Side chains at the interface of a minibinder and a MurNAc-LAA domain

A histidine on one of the target's strands, with a second histidine and acidic side chains nearby, gave this site its character. The target was a MurNAc-LAA domain-containing protein from Bacillota, and the binder was a 64-residue minibinder. Every structure and outcome here was computed, and none was checked by experiment.

Target sequence: MFLLGFGANVLFFNDDSIEVYANNNMETIVIDAGHGGYDVGCIALDGTQEKDITLDIALSTGELLEEAGYNVVYTRTSDNVSWPEDNKEDLQSRIDIAEDADANYYISIHINSSDYNDGASGYETYVDFNDDEMVEMAESIHAQLKLLNYAQDRGLVDTNETPLYVVSNNSIPALLLEVGFITDTNDFNYMVNNGDDLAQAIANGIMNSIETEEISKEV

Starting binder: MDERLKEALAEAGMELIKRRVYFPADSDDRAKYERAKRIVEEHGYQVKDYIRSGDLGAIILVLE

A model of the two together, with the target as the first chain:
């Protein structure tokens, strides 16, 4: 029986073949599916709503991280949200969930839209450029997304210049990924039909970054 | 980026950071977009992308 991590404290399981430690450095990762409930987010030409796409990708990403042994906490797992219909209270409730979990990382998944410029496309990540660990994680995620060759890499956006509530007001290290434009046909079709590939790339990017950071700290 | 462009946008209630123009998303979005586009073009730039960011509560124009 393999060890199952349970947040900061991992109990010994004496179940036959594996001796494991109940100790403390199991990473807790919050996965935040953007929007939800009253807040549909942006809407595709065919009526598909951002909140449904972000949820699918977030749950798949979280499942992959759980299978790899990380402790995953979700801000929501359905369209039934736990916060009021108020933008600031909504965003603060997502942060509160992460802080209550003593999370190590906060990963928000969103989708862009463009009403007036045909051809806007690709993925980008909002992150605090003074947070070297989260910048490295954003770059690691983008490296994995690039392997999918589905859209252009729009790069990173510094939240010190453009404050973003769930990154800038979060005591948990955070980033917000815009996986593509719901208004771009290629991006939209990929997000709807290949969400599992996106989830795998995001999860790999997160895990690779965490493993690299752990090695650097031990040196 | 052109400091005169930054000042002109600021007078219109818009913020220029690098190649991005930010203004609040509200019921006047179309009028503000048209005004921002005019200001940007008068200073020799073009709007490449229009982004509606629900999480920022803002419209973002990416310049080229």
């Amino acid at each position: 029986m393999f060890l199952l991590g349970f947040g900061a404290n991992v109990l010994f399981f004496n179940d036959d073949s594996i001796e494991v430690y109940a100790n403390n450095n199991m990473e807790t990762i919050v996965i935040d599916a953007g929007h939800g409930g009253y807040d549909v987010g942006c809407i595709a030409l065919d009526g598909t709503q951002e909140k449904d796409i972000t949820l699918d990708i977030a749950l798949s990403t979280g499942e992959l991280l759980e299978e790899a042994g990380y402790n995953v906490v979700y801000t929501r797992t359905s369209d039934n949200v736990s916060w009021p219909e108020d933008n600031k209270e909504d965003l603060q409730s997502r942060i509160d969930i992460a802080e209550d979990a003593d999370a190590n990382y906060y990963i928000s998944i969103h989708i862009n839209s463009s009403d007036y410029n045909d051809g806007a496309s690709g993925y980008e990540t909002y992150v605090d450029f003074n947070d070297d660990e989260m910048v490295e994680m954003a770059e690691s995620i983008h490296a994995q997304l690039k392997l999918l060759n589905y859209a252009q890499d729009r790069g990173l956006v510094d939240t010190n210049e453009t404050p973003l509530y769930v990154v800038s007001n979060n005591s948990i290290p955070a980033l917000l990924l815009e996986v593509g434009f719901i208004t771009d046909t290629n991006d939209f079709n990929y997000m709807v039909n290949n969400g599992d590939d996106l989830a795998q790339a995001i999860a790999n990017g997160i895990m690779n970054s965490i493993e690299t950071e752990e090695i650097s700290k031990e040196v | 980026m052109d400091e005169r462009l930054k000042e002109a946008l600021a007078e219109a209630g818009m913020e220029l950071i690098k190649r991005r123009v930010y203004f609040p998303a509200d019921s006047d979005d179309r009028a503000k977009y048209e005004r921002a586009k005019r200001i940007v073009e008068e200073h020799g730039y073009q709007v490449k992308d229009y982004i509606r960011s629900g999480d920022l509560g803002a419209i973002i124009l990416v310049l080229e």

Each step made one edit to the baseline, meaning the best binder so far. The starting design had no reliably predicted position on the target.

The first step was R20N, on the binder's second strand, where no contacts could be assigned to the arginine. With the edit in place, the binder appeared in the model to underperform the baseline. The variant could not be placed reliably either, so contacts offered no explanation.

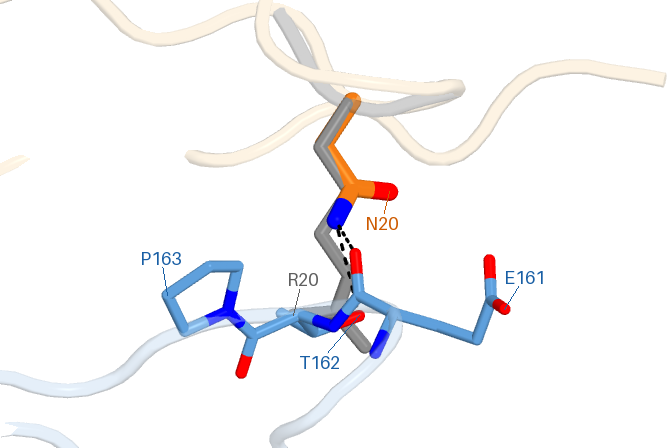
R20N is shown near target E161, T162 and P163, with the old side chain gray, the new one orange and target residues blue. Throughout, dashed lines are the polar contacts of just the one model drawn; a bond that most other predictions lack is treated as absent in the text.

L56F enlarged a binder loop leucine whose partners were likewise unknown. Against the target, this variant was predicted to perform worse than the baseline. Its placement stayed uncertain, leaving the cause open, and leucine was retained.

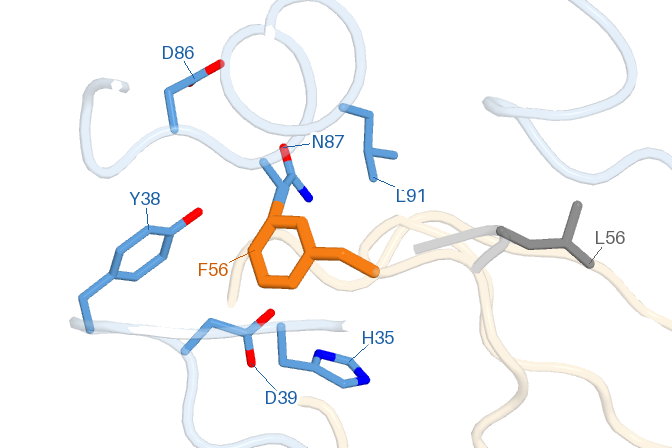
L56F is shown with target residues including H35, Y38 and D39.

G54H added a side chain to the same loop, at a glycine with no assignable contacts. Once the binder acquired it, the complex was expected to be far more stable. The binder now took a definite position, with H54 resting against target C42. That contact may have helped, as may the loss of glycine's flexibility, since a stiffer loop costs less to order on binding. G54H entered the baseline.

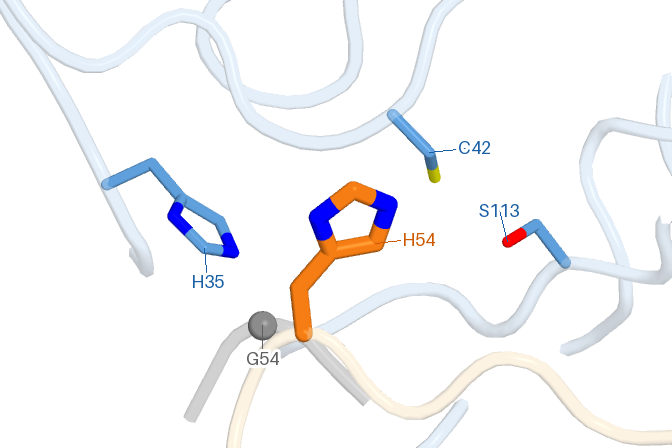
G54H is shown with target H35, C42 and S113.

I17N changed a first-strand isoleucine that lay against target E161. Given this edit, the model expected diminished binding. Asparagine only grazed E161. A glutamate has a nonpolar stem beneath its charged tip, and isoleucine probably covered that stem better than a small amide could.

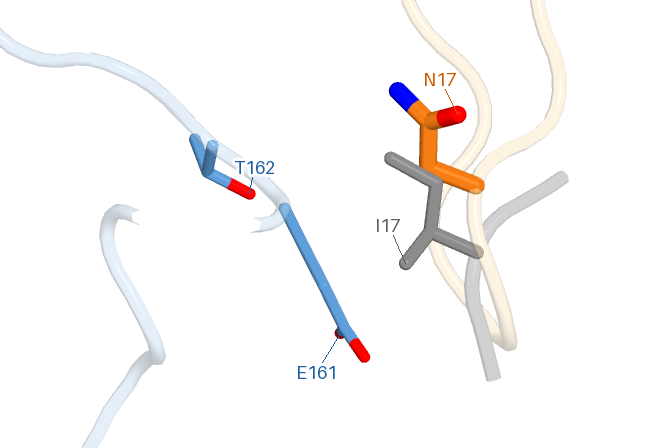
I17N is shown with target E161 and T162.

D49R reversed the charge of a third-strand aspartate that touched target A120 and formed a salt bridge with target R154. Predicted affinity went down sharply. The binder no longer had a dependable placement, plausibly because attraction to R154 had become repulsion.

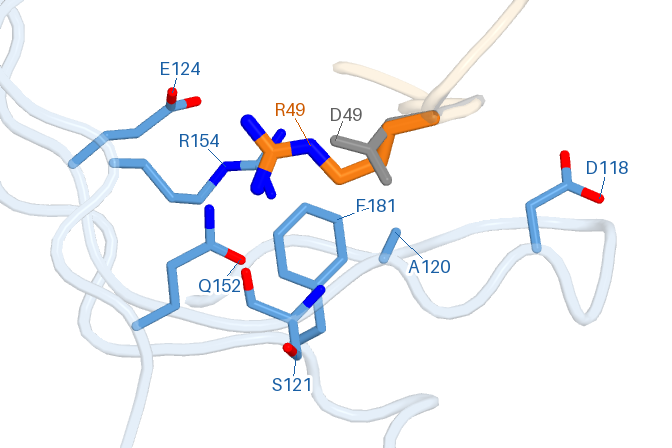
D49R is shown with target residues including D118, A120 and R154.

D55E lengthened a binder loop aspartate that lay against target H110 and hydrogen-bonded to it, close to the negative charge of target E178. This edit tended to improve modelled binding. Glutamate hydrogen-bonded to both H35 and H110 of the target and reached its L164 and L176. The reach of an extra methylene apparently outweighed the cost of sitting near target E50 as well as E178. D55E was carried forward.

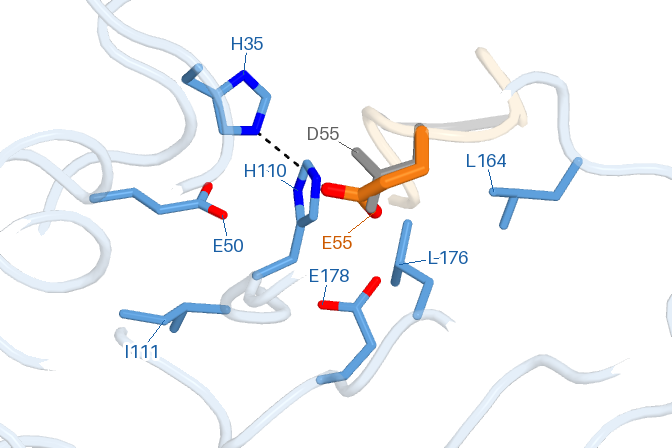
D55E is shown with target H35, E50, H110, L164, L176 and E178.

R20D returned to the second-strand arginine, which in this baseline formed a salt bridge with target E124 while lying near the positive target R154. With aspartate in place, the modelled binder fell far short of the baseline. Its position became uncertain. A short acid would be expected to repel E124, and any attraction to R154 seemingly did not compensate.

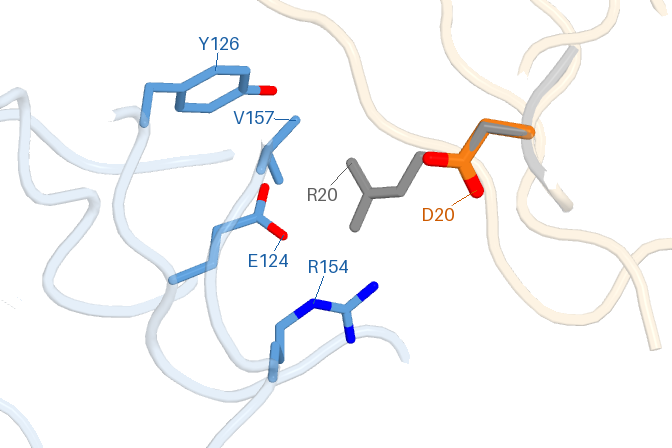
R20D is shown with target E124, Y126, R154 and V157.

D49Y put an aromatic ring where the binder's aspartate met target A120 and R154. The variant performed far worse than the baseline in the prediction. No trustworthy arrangement emerged. Because tyrosine is neutral, charge reversal was not needed to spoil this position, and the lost salt bridge or added bulk was probably enough.

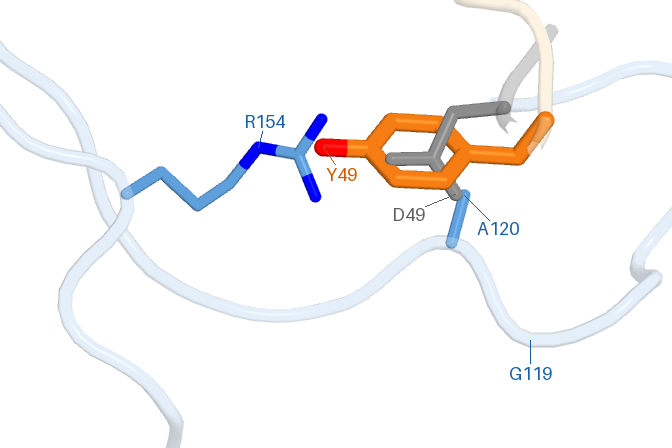
D49Y is shown with target G119, A120 and R154.

D49I exchanged the same aspartate, still paired with target R154, for a smaller nonpolar residue than the ring just tried. With this edit, the computed complex was far less stable. Again the binder could not be located with confidence. Positive, aromatic and aliphatic replacements had fared alike, pointing to the missing carboxylate as the common cause.

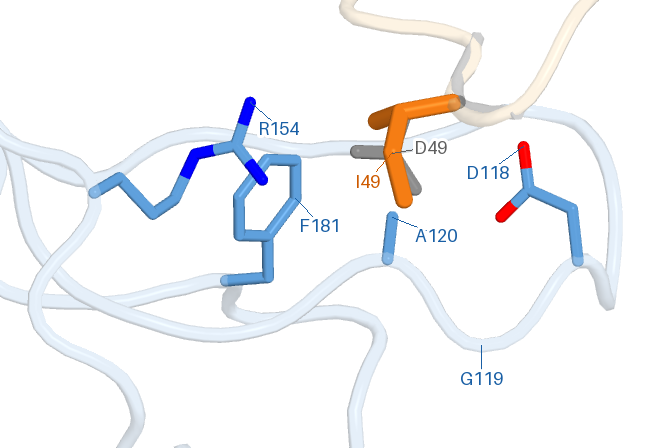
D49I is shown with target residues including A120, R154 and F181.

K18G removed a binder loop lysine that lay along target E161 and formed a salt bridge with it. Given glycine, the model expected essentially unaltered binding. The position kept no lasting contact, suggesting that the bridge contributed little, as often happens when water competes for both charges. The baseline kept K18.

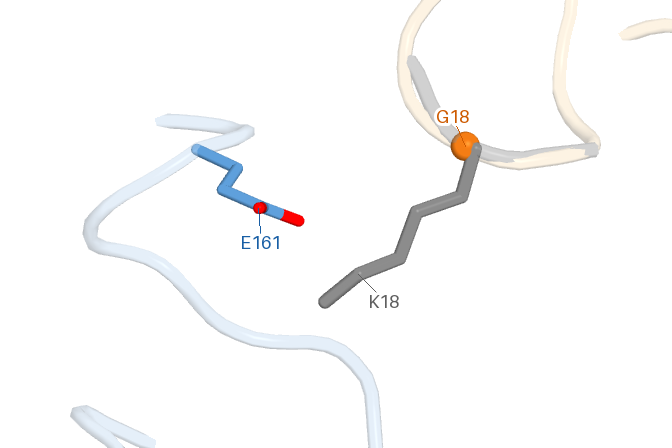
K18G is shown with target E161.

E55L replaced the binder glutamate that hydrogen-bonded to target H35 and H110 and touched target L164 and L176. Predicted affinity went down. Leucine still met both target leucines and removed the crowding of negative charges, but it lost the histidines. Taken with the aspartate comparison, this suggested that the position needed both length and a hydrogen-bonding tip.

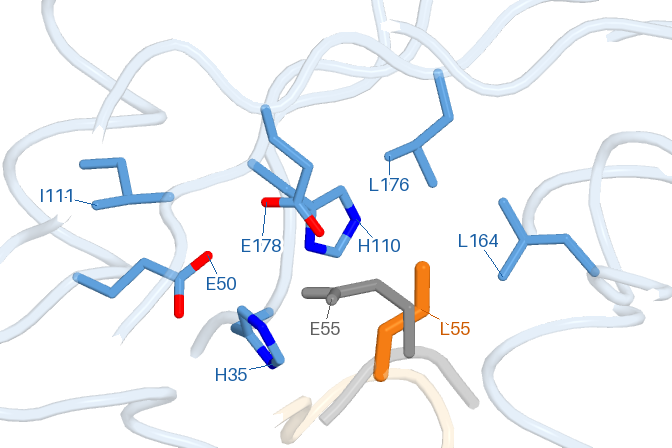
E55L is shown with target residues including H35, H110, L164 and L176.

I51Y enlarged a third-strand isoleucine seated against target F181. The edit tended to worsen predicted binding. Tyrosine kept F181, touched target N112 and S114, and hydrogen-bonded to target E124. Elsewhere, binder D29, K48 and Y50 gained contacts with target Y116, Q152 and D118, respectively, while binder Y22, Y33 and Y50 lost theirs with target T162, Y116 and S114. The ring may have nudged the binder into a poorer fit despite its new local contacts.

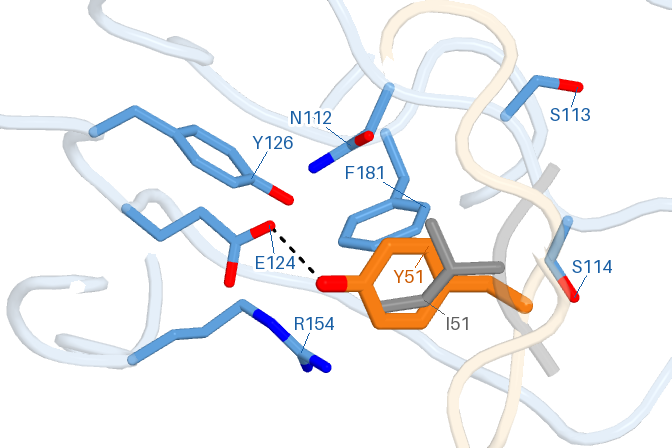
I51Y is shown with target residues including N112, S114, E124 and F181.

R20K kept the positive charge of the binder arginine paired with target E124. With lysine in place, the binder appeared in the model to trail the baseline by a wide margin. It had no reliable placement. Since asparagine and aspartate had also lost ground, the position probably depended on arginine's reach and broad guanidinium group as well as its charge.

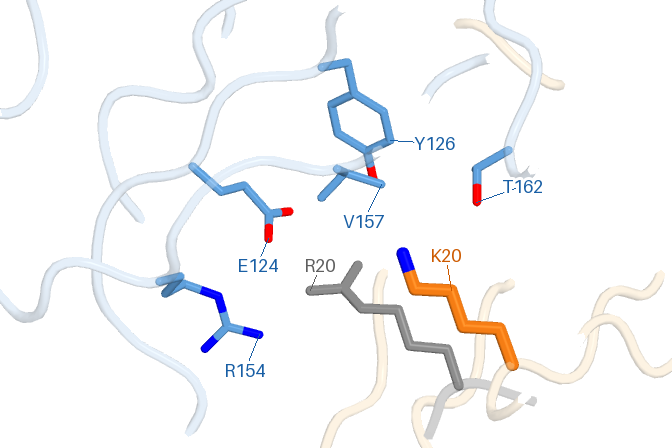
R20K is shown with target residues including E124, Y126 and R154.

R52H altered a third-strand arginine whose backbone hydrogen-bonded to target S113 and whose side chain formed a salt bridge with target D115. The variant was predicted to perform on par with the baseline. Histidine preserved the backbone bonds and hydrogen-bonded to D115. Target D118 gained a bond to the backbone of binder Y50 but lay near the like charge of binder D49, and binder E55 lost touch with target L164. The unchanged backbone pairing likely mattered more than the salt bridge. R52 stayed.

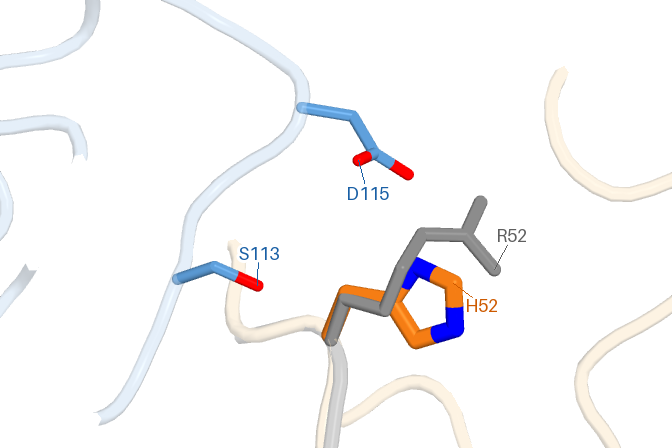
R52H is shown with target S113 and D115.

I17R put a positive residue where the binder's isoleucine leaned on target E161. Once the binder acquired it, the complex was expected to be less stable. Arginine hydrogen-bonded to the backbone of E161 and made no salt bridge. As with asparagine, a polar group seemed a poor trade for nonpolar packing.

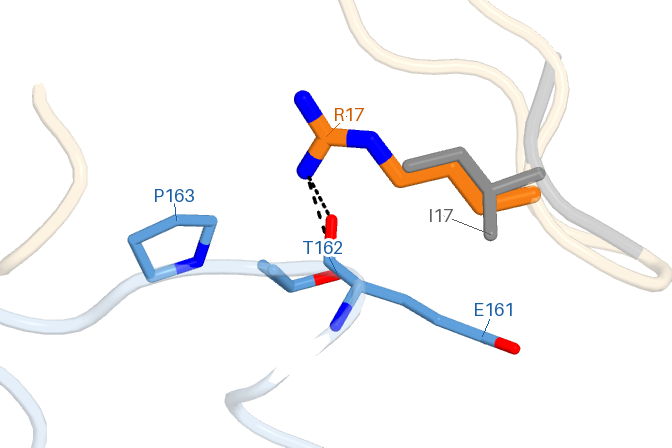
I17R is shown with target E161, T162 and P163.

H54T shrank the binder loop histidine, which then rested on target G41 and C42. Given threonine, the model expected about the same binding. T54 gained a hydrogen bond to target H35 as binder E55 lost its own, perhaps an even exchange. The ring thus seemed dispensable, consistent with either side chain steadying the loop better than glycine. H54 was kept.

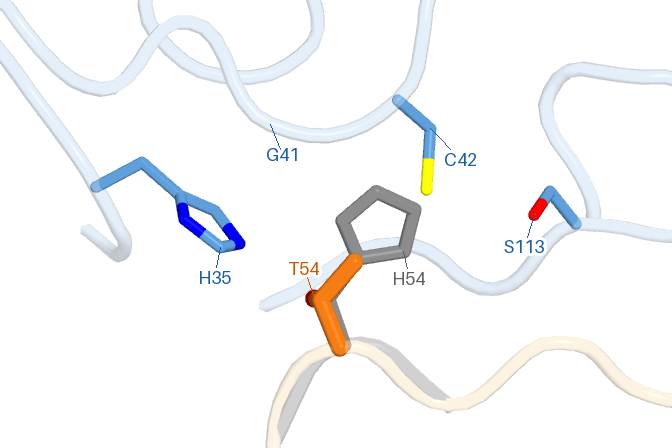
H54T is shown with target H35, G41, C42 and S113.

Y50T replaced a third-strand tyrosine that spread over target S114, D115 and Y116, hydrogen-bonding to D115 and, through its backbone, to S114. Predicted affinity went up greatly. Threonine kept the S114 bond and Y116 contact, and bonded to target D118 through both backbone and side chain. Binder R30 gained a hydrogen bond to the backbone of target D115, binder K48 gained one to target Q152, and binder I59 met target Y116, although binder E55 left target L176. A small residue well suited to strands probably let the binder settle closer against this target loop. Y50T joined the baseline.

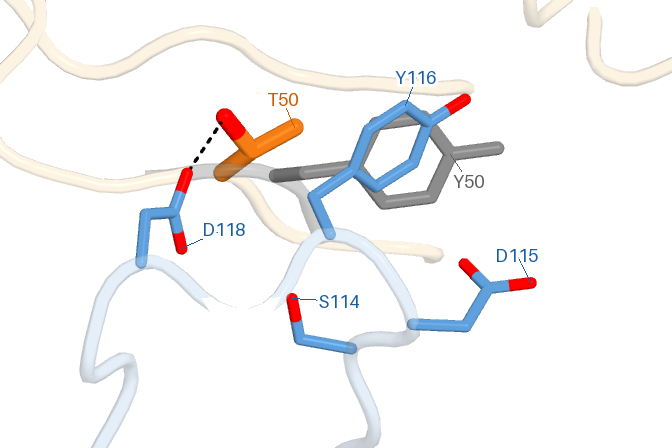
Y50T is shown with target S114, D115, Y116 and D118.

R52I took the charge from the binder arginine that still held target S113 by its backbone and target D115 by a salt bridge. This edit tended to leave computed binding alone. Isoleucine retained the backbone bonds and lay against target S114, D115 and Y116, again suggesting that the main chain did most of the work. The baseline was unchanged.

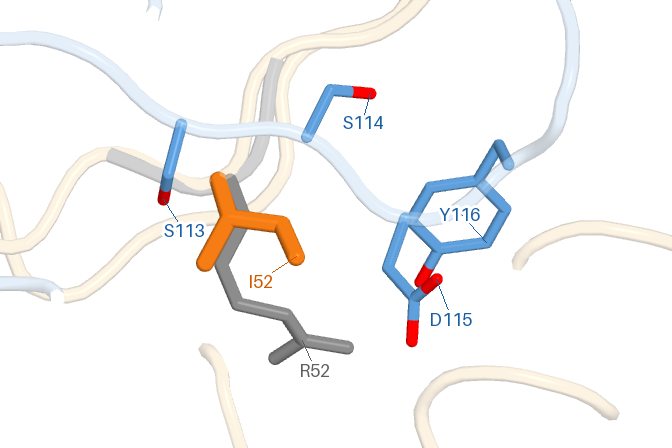
R52I is shown with target S113, S114, D115 and Y116.

The best design overall carried G54H, D55E and Y50T. It had a confidently modelled interface and was predicted to bind far better than the start.

Final binder: MDERLKEALAEAGMELIKRRVYFPADSDDRAKYERAKRIVEEHGYQVKDTIRSHELGAIILVLE

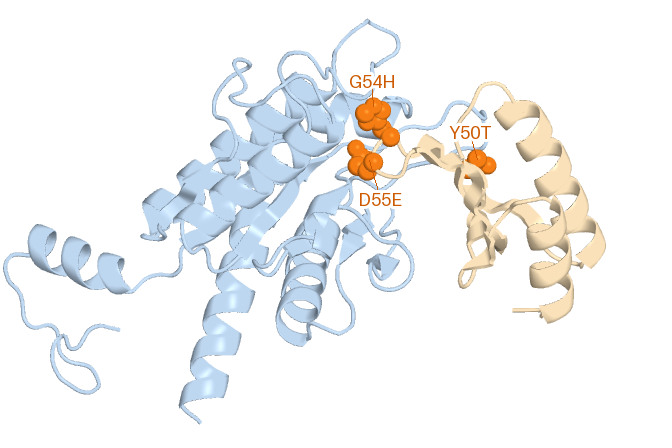
The final complex is shown with the target pale blue, the binder pale orange and side chains that differ from the start as orange spheres.

Against this target, the predictions favored two specific salt bridges, from binder R20 to target E124 and from binder D49 to target R154. Every replacement tried at either position lost ground, even lysine for arginine. They also favored glutamate at binder position 55 to reach target H35 and H110, histidine or threonine over glycine at 54, and a compact threonine at 50 beside the target loop running from S113 to D118.

Isoleucine was preferred at binder positions 17 and 51, against target E161 and F181. Binder position 52 accepted varied side chains while its backbone paired with target S113, and binder K18 appeared dispensable. The predictions argued against polar residues at 17, a purely nonpolar one at 55, and bulky tyrosines at 50 or 51.